Student: The target is a four-helix bundle protein from Pseudomonadota: MERVSRATQHNHRKLLAWQEAMNLVESVYQIAARFPKDELFGLTAQLRRSAVSVPSNIAEGAGRNSSKELVQFLGIASGSLAELDTQLEIASRLGYVEVDAGVFQQASRVGQLLVALRRSLKNRIS
The starting design is an 80-residue minibinder: SKEEKLKEIKKEAKNIVNKIVNYFLLAVQDLQLALDDAEEEDDEEGLENAEQDKEDIKEYLKKIKELLKELIEVLKKALQ

Co-folded model of the target and the binder:
């Protein structure tokens, strides 16, 4: 009875970009938890907010009934990712994150998935 | 030193492996889009989109093949 309804409610969960963005959130929370305590309401909070925004905007776009709106929200997700990447760079320069930390590769991976997905969807709109 | 050289080779190999994983994920993402296009049961538009997805997947697989060759060359340095 409810199988079709649950599949419809989870459309964004099939997107690899969303799945990888969720993995990135987990990694960012783990890394930020090790920041100095005086960053709790500073860089730690900013990092976590930016990280959560990435999959949130992917999910928002996937919940719309328009490929145009999906592309728009993927653009917003890309912007949040750029903000997160900048904040990770700041954390690295301050010595909170090692320069070879895997989180940078994860962020790059999410970015590549978003760019490719947006490109593929734009081709379908026209 | 030999230890420093091996550390640098490991870093290079790790970077190549990460690129391979990224291309695999891109290929899987396009496969999902191709399956969605086939599920549309559309006429020409759905078939055109599926054909484009197939070409994108082929290109990603070609990149992976090239990166595997590059990885082999990097690993050969460690055996010297």
């Amino acid at each position: 009875m409810e199988r079709v309804s649950r599949a419809t409610q989870h459309n964004h969960r099939k997107l690899l970009a969303w799945q990888e963005a969720m993995n990135l959130v987990e990694s960012v929370y783990q890394i930020a938890a090790r920041f100095p305590k005086d960053e709790l309401f500073g860089l730690t909070a900013q990092l976590r907010r930016s990280a959560v925004s990435v999959p949130s905007n992917i999910a928002e776009g996937a919940g719309r009934n328009s490929s145009k709106e999906l592309v728009q929200f993927l653009g917003i997700a890309s912007g949040s990712l750029a903000e997160l990447d900048t904040q990770l760079e700041i954390a690295s320069r301050l010595g909170y994150v090692e320069v070879d930390a895997g989180v940078f590769q994860q962020a790059s991976r999410v970015g590549q998935l978003l760019v490719a997905l947006r490109r593929s969807l734009k081709n379908r709109i026209s | 030193s030999k230890e420093e050289k091996l550390k640098e080779i490991k870093k290079e190999a790790k970077n190549i492996v990460n690129k391979i994983v990224n291309y695999f994920l891109l290929a899987v993402q396009d496969l999902q889009l191709a399956l969605d296009d086939a599920e549309e049961e559309d006429d020409e538009e759905g078939l055109e989109n599926a054909e484009q997805d197939k070409e994108d997947i082929k290109e990603y697989l070609k990149k992976i093949k090239e990166l595997l060759k590059e990885l082999i060359e990097v690993l050969k340095k460690a055996l010297q």
Where does it sit?

Tutor: Against a helical surface where the target's L16, L113 and L117 lie among charged residues, including E20, R109 and R124. All structures and binding outcomes here are computed, not measured. Each mutant builds on the best design so far, the parent.

Student: Binder Q29 touches target L113 and L117 and hydrogen-bonds to L113's backbone; binder D53 salt-bridges target R124. Would Q29K+D53Q raise or lower predicted binding?

Tutor: Lower it sharply, most likely. No reliable pose emerges. Lysine may bring charge against the leucines, while glutamine cannot keep the salt bridge.

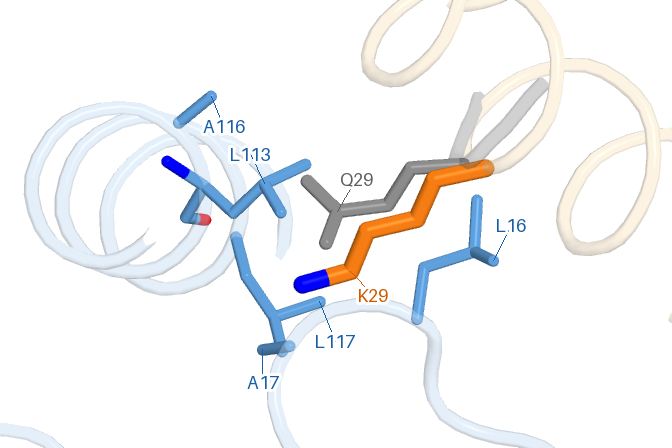
Q29K overlaid on the parent's pose near target L113 and L117, with the old side chain gray, the new orange and target residues blue. Only one of the repeated predictions is pictured each time, with dashes for its possible hydrogen bonds; a bond that most other predictions lack is treated as absent in the text.

Student: Binder N18 touches target Q105 and hydrogen-bonds to R109; binder L25 rests against target E20 and R109. What's the likely effect of N18T+L25G?

Tutor: Likely a large loss, with no convincing placement. Glycine removes packing and may loosen the helix; threonine may not reach R109.

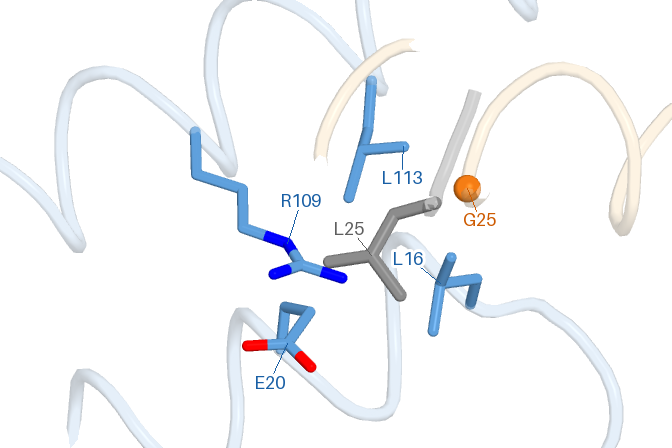
L25G beside target E20 and R109.

Student: Binder N22 hydrogen-bonds to target R109 and touches Q112; binder L26 meets target L113. Is N22D+L26F expected to increase affinity?

Tutor: No; a steep decrease is expected, and the pose is uncertain. Aspartate could suit arginine, so phenylalanine's bulk is a suspect, but neither mutation is isolated.

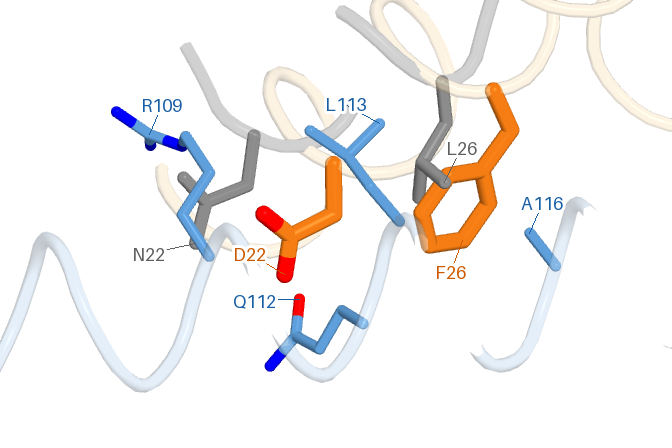
N22D+L26F near target R109, Q112 and L113.

Student: If L25H, at the contact with target E20 and R109, were the only difference, would binding stay the same?

Tutor: No, it is predicted to fall greatly, leaving no dependable pose. Leucine probably fits those side chains' carbon stretches better than a polar ring does.

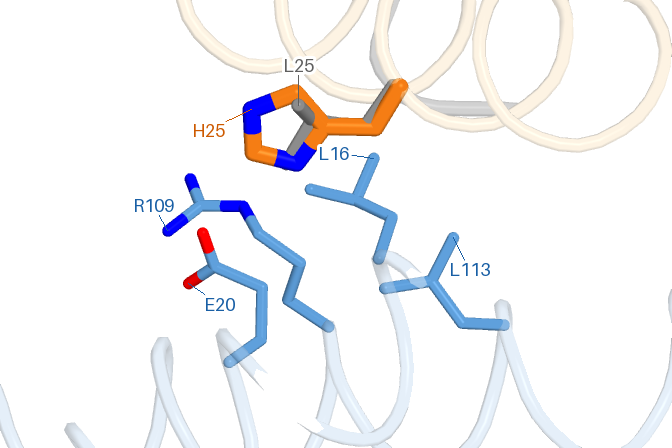
L25H among target L16, E20, R109 and L113.

Student: Binder Q29 meets target L113 and L117, and binder D37 salt-bridges target R124. Would Q29Y+D37Y raise or lower binding?

Tutor: A large drop is expected, with the complex unresolved. Tyrosine may crowd glutamine's niche, and cannot replace aspartate's charge.

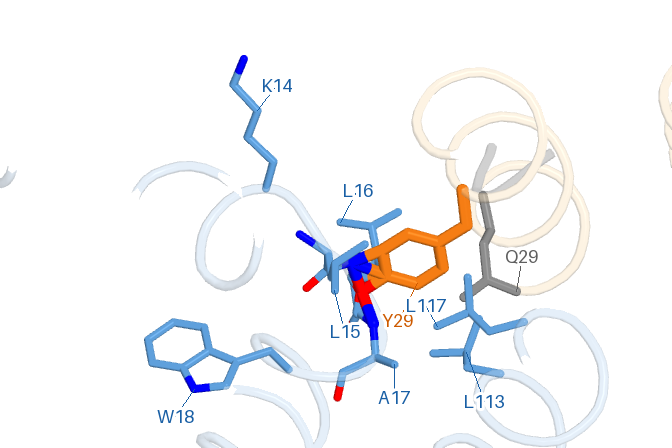
Q29Y near target L16, L113 and L117.

Student: Binder K11 has no lasting target contact. What's the likely effect of K11R?

Tutor: Likely no real change. Arginine finds no steady partner either, and keeps the same charge.

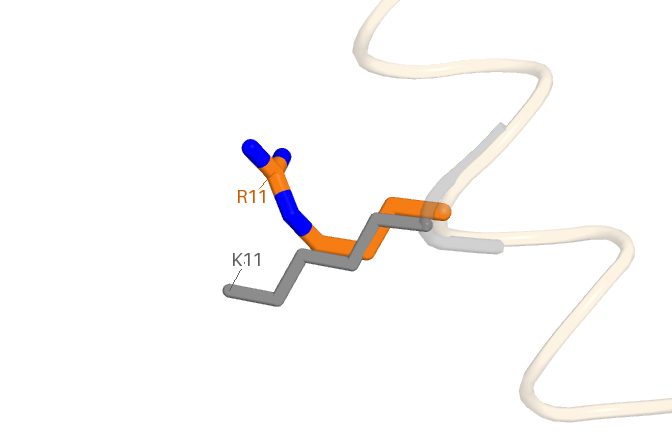
K11R, with no target residue close enough to draw.

Student: Binder L25 touches target E20 and R109; binder N49 touches target R124. Is L25K+N49Q expected to increase affinity?

Tutor: No; a large decrease is expected, without a trustworthy pose. Lysine might pair with E20, but may repel R109. Alongside L25H, this suggests position 25 prefers a nonpolar side chain, though N49Q could contribute.

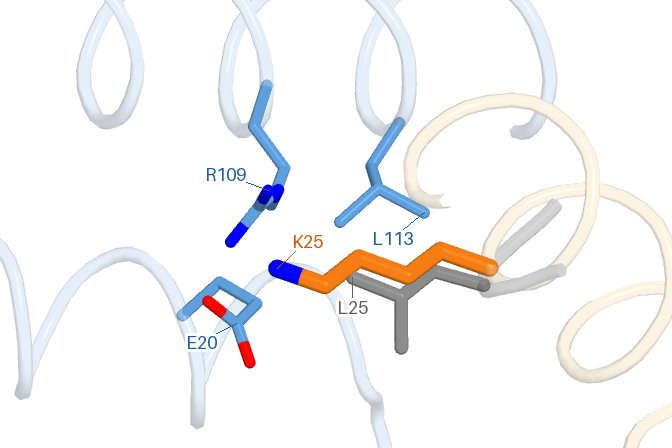
L25K overlaid on the parent's pose beside target E20 and R109.

Student: Binder A34, in the first helix, lacks a steady target contact. With A34I alone, would binding stay the same?

Tutor: No, it is predicted to increase, and A34I is carried forward. Isoleucine only grazes target R124, so contacts hardly explain the gain.

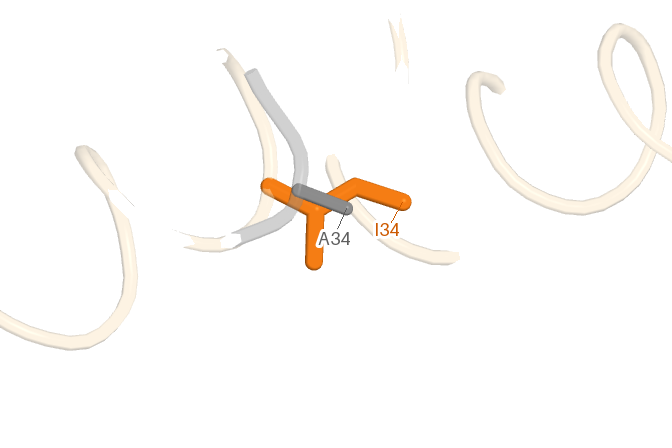
A34I, with no target residue close enough to draw.

Student: Binder L26 meets target L113, and the binder's loop residue E40 salt-bridges target R3. Would L26G+E40D raise or lower predicted binding?

Tutor: Lower it greatly, most likely; no clear pose remains. Glycine gives up leucine's hydrophobic surface, and the shorter aspartate may miss R3.

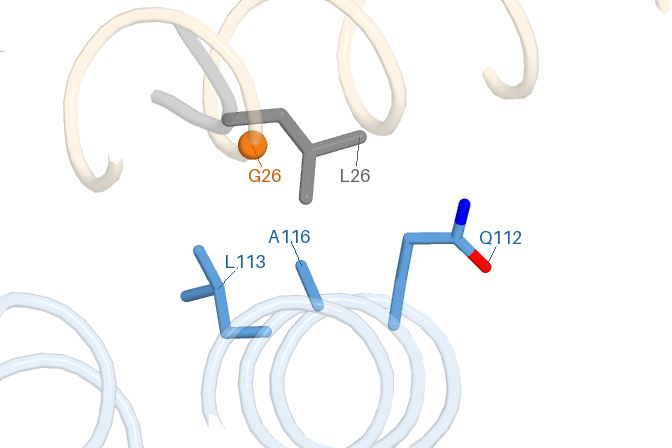
L26G near target Q112, L113 and A116.

Student: Binder Q29 hydrogen-bonds to target L113's backbone, while binder D30 brushes target S120. What's the likely effect of Q29Y+D30S?

Tutor: Likely a heavy loss, with uncertain placement. Both mutants containing Q29Y fare badly, suggesting the ring fits poorly, though it never appears alone.

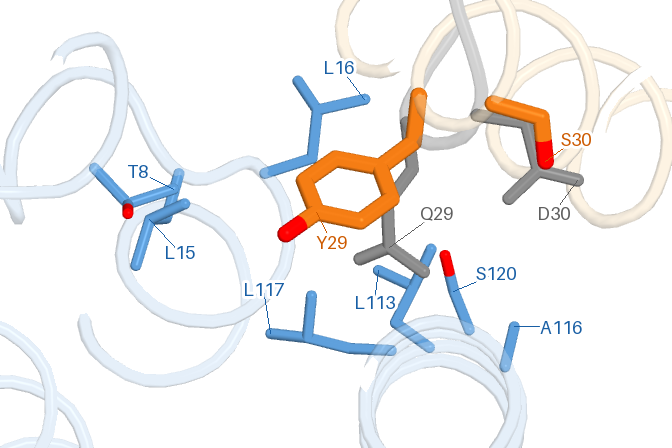
Q29Y+D30S near target L113, L117 and S120.

Student: Binder V21 grazes target R109, and binder N49 lies against target R124. Is V21Y+N49S expected to increase affinity?

Tutor: Yes, an increase is expected, and both mutations join the parent. Y21 lies against R109, while S49 keeps the R124 contact. An aromatic ring suits arginine's flat, charged group, but either mutation could supply the gain.

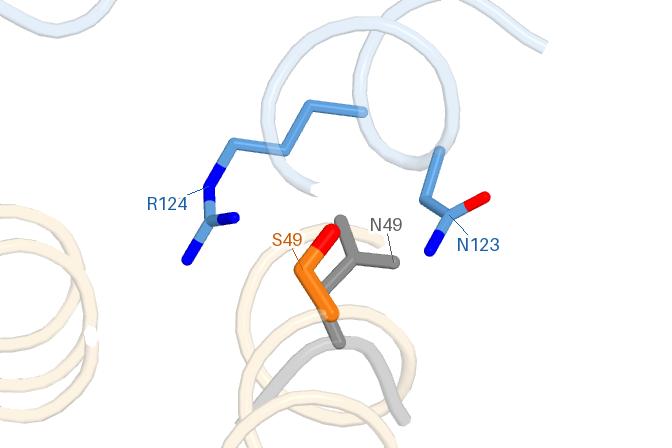
N49S beside target N123 and R124.

Student: On the binder's second helix, Q52 skims target N123, and D56 skims target R119 and S120. With Q52F+D56W, would binding stay the same?

Tutor: No, it is predicted to increase, making this the parent. Both rings contact target R119, F52 also meets target N123, and binder L26 gains target Q112. Broad aromatic faces probably turn glancing contacts into useful packing.

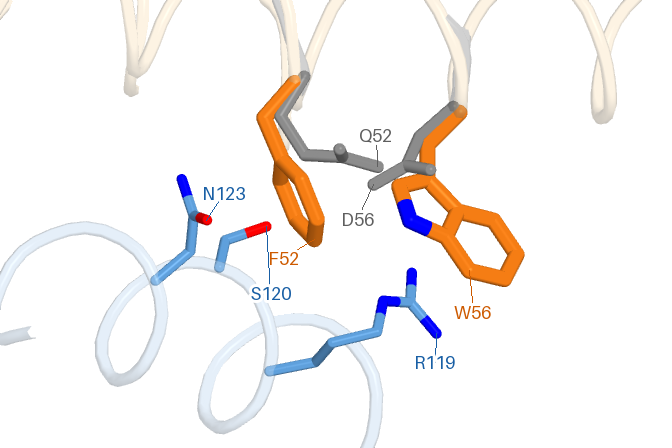
Q52F+D56W near target R119, S120 and N123.

Student: Binder S49 touches target R124, and binder F52 spans target R119 and N123. Would S49F+F52L raise or lower predicted binding?

Tutor: Lower it, most likely. F49 reaches both N123 and R124, but L52 keeps only N123. Losing the ring against R119 may outweigh the added contact.

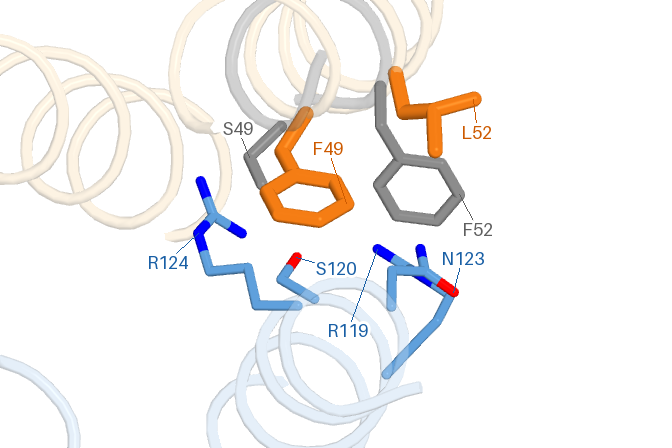
S49F+F52L near target R119, N123 and R124.

Student: Binder V28 touches target L16. What's the likely effect of V28Y+F52L, which also replaces the ring against target R119 and N123?

Tutor: Likely a loss. Y28 keeps L16, while L52 again loses R119. Binder N18's hydrogen bond shifts from target R109 to Q105, and binder D30 gains a salt bridge to R119, apparently without compensating. F52L is the shared suspect.

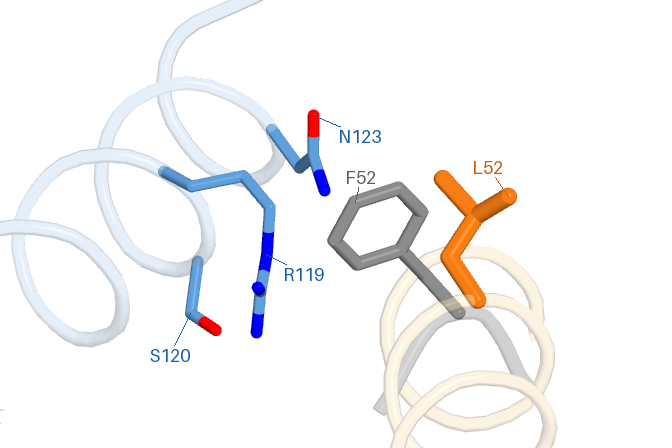
F52L beside target R119 and N123.

Student: Binder E39 has no steady target partner; binder S49 meets target R124. Is E39M+S49T expected to increase affinity?

Tutor: No; a large decrease is expected, with no credible pose. Branched threonine may suit the helix poorly, or E39's charge may matter indirectly; the contacts don't settle it.

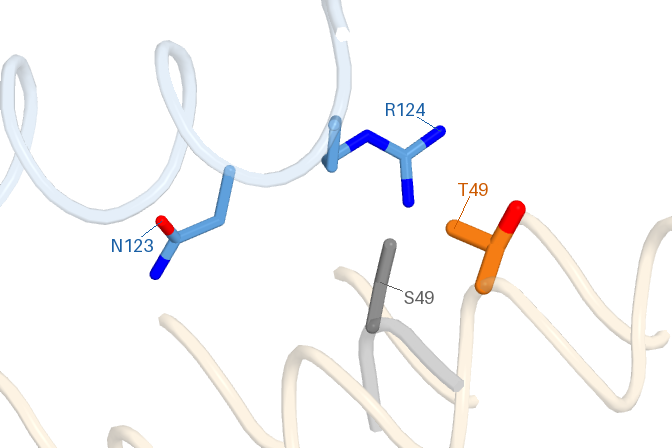
S49T beside target N123 and R124.

Student: E39M aside, suppose E39A+F52M replaces that same noncontacting glutamate and the ring against target R119 and N123. Would binding stay the same?

Tutor: No, it is predicted to drop sharply. A39 finds no partner, and M52 retains only N123. Binder N15 loses its hydrogen bond to target Q105, and binder N18 loses target Q105 and R109. The missing ring may matter, though both mutants removing E39 fare very badly.

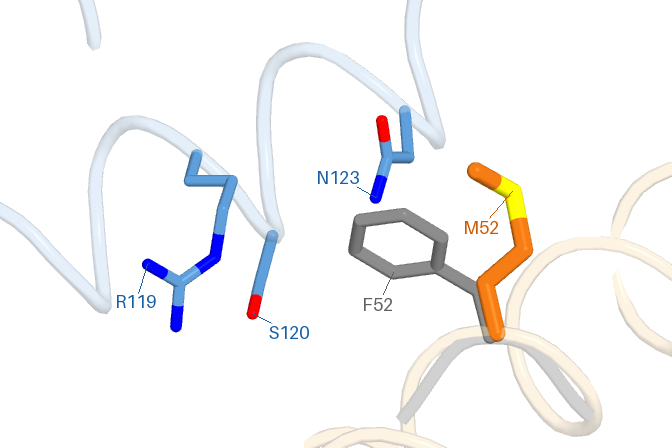
F52M beside target R119 and N123.

Student: Binder Q29 still meets target L113 and L117; binder D53 now hydrogen-bonds to target S120 besides pairing with R124. Would Q29K+D53Q raise or lower this parent's predicted binding?

Tutor: Lower it greatly, most likely, again without a reliable pose. The accumulated gains apparently cannot offset disturbing these polar contacts.

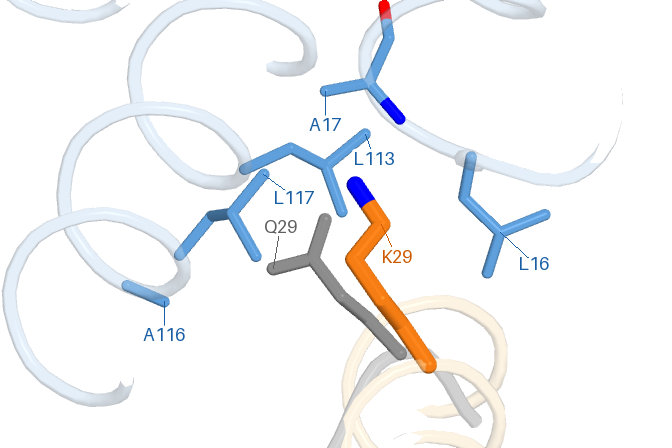
Q29K overlaid on the parent's pose near target L113 and L117.

Student: Which design comes out best?

Tutor: V21Y+A34I+N49S+Q52F+D56W, predicted to bind far better than the start: SKEEKLKEIKKEAKNIVNKIYNYFLLAVQDLQLILDDAEEEDDEEGLESAEFDKEWIKEYLKKIKELLKELIEVLKKALQ

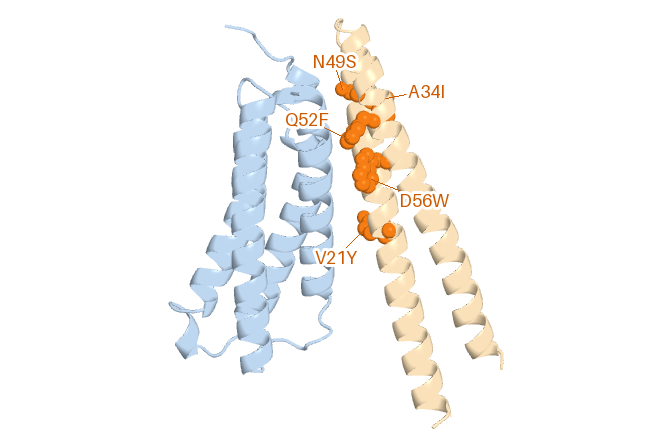
The final complex, target pale blue and binder pale orange, with the V21Y+A34I+N49S+Q52F+D56W side chains as orange spheres.

Student: What does this target want from a binder?

Tutor: The predictions favor a first helix with nonpolar L25 against target E20 and R109, L26 against target L113, and Q29 reaching that leucine's backbone. Around them, binder N18 and N22 hydrogen-bond to target R109, and acidic binder D37 and D53 pair with target R124. They also favor aromatic faces on the target's arginines: binder Y21 on R109, and F52 and W56 on R119. Isoleucine helps at binder position 34, and small serine is accommodated at 49.

They disfavor histidine at 25. On the less certain evidence of paired mutations, they also disfavor glycine or lysine there, glycine or phenylalanine at 26, lysine or tyrosine at 29, losing the ring at 52, and removing the acids at 37, 39 or 53.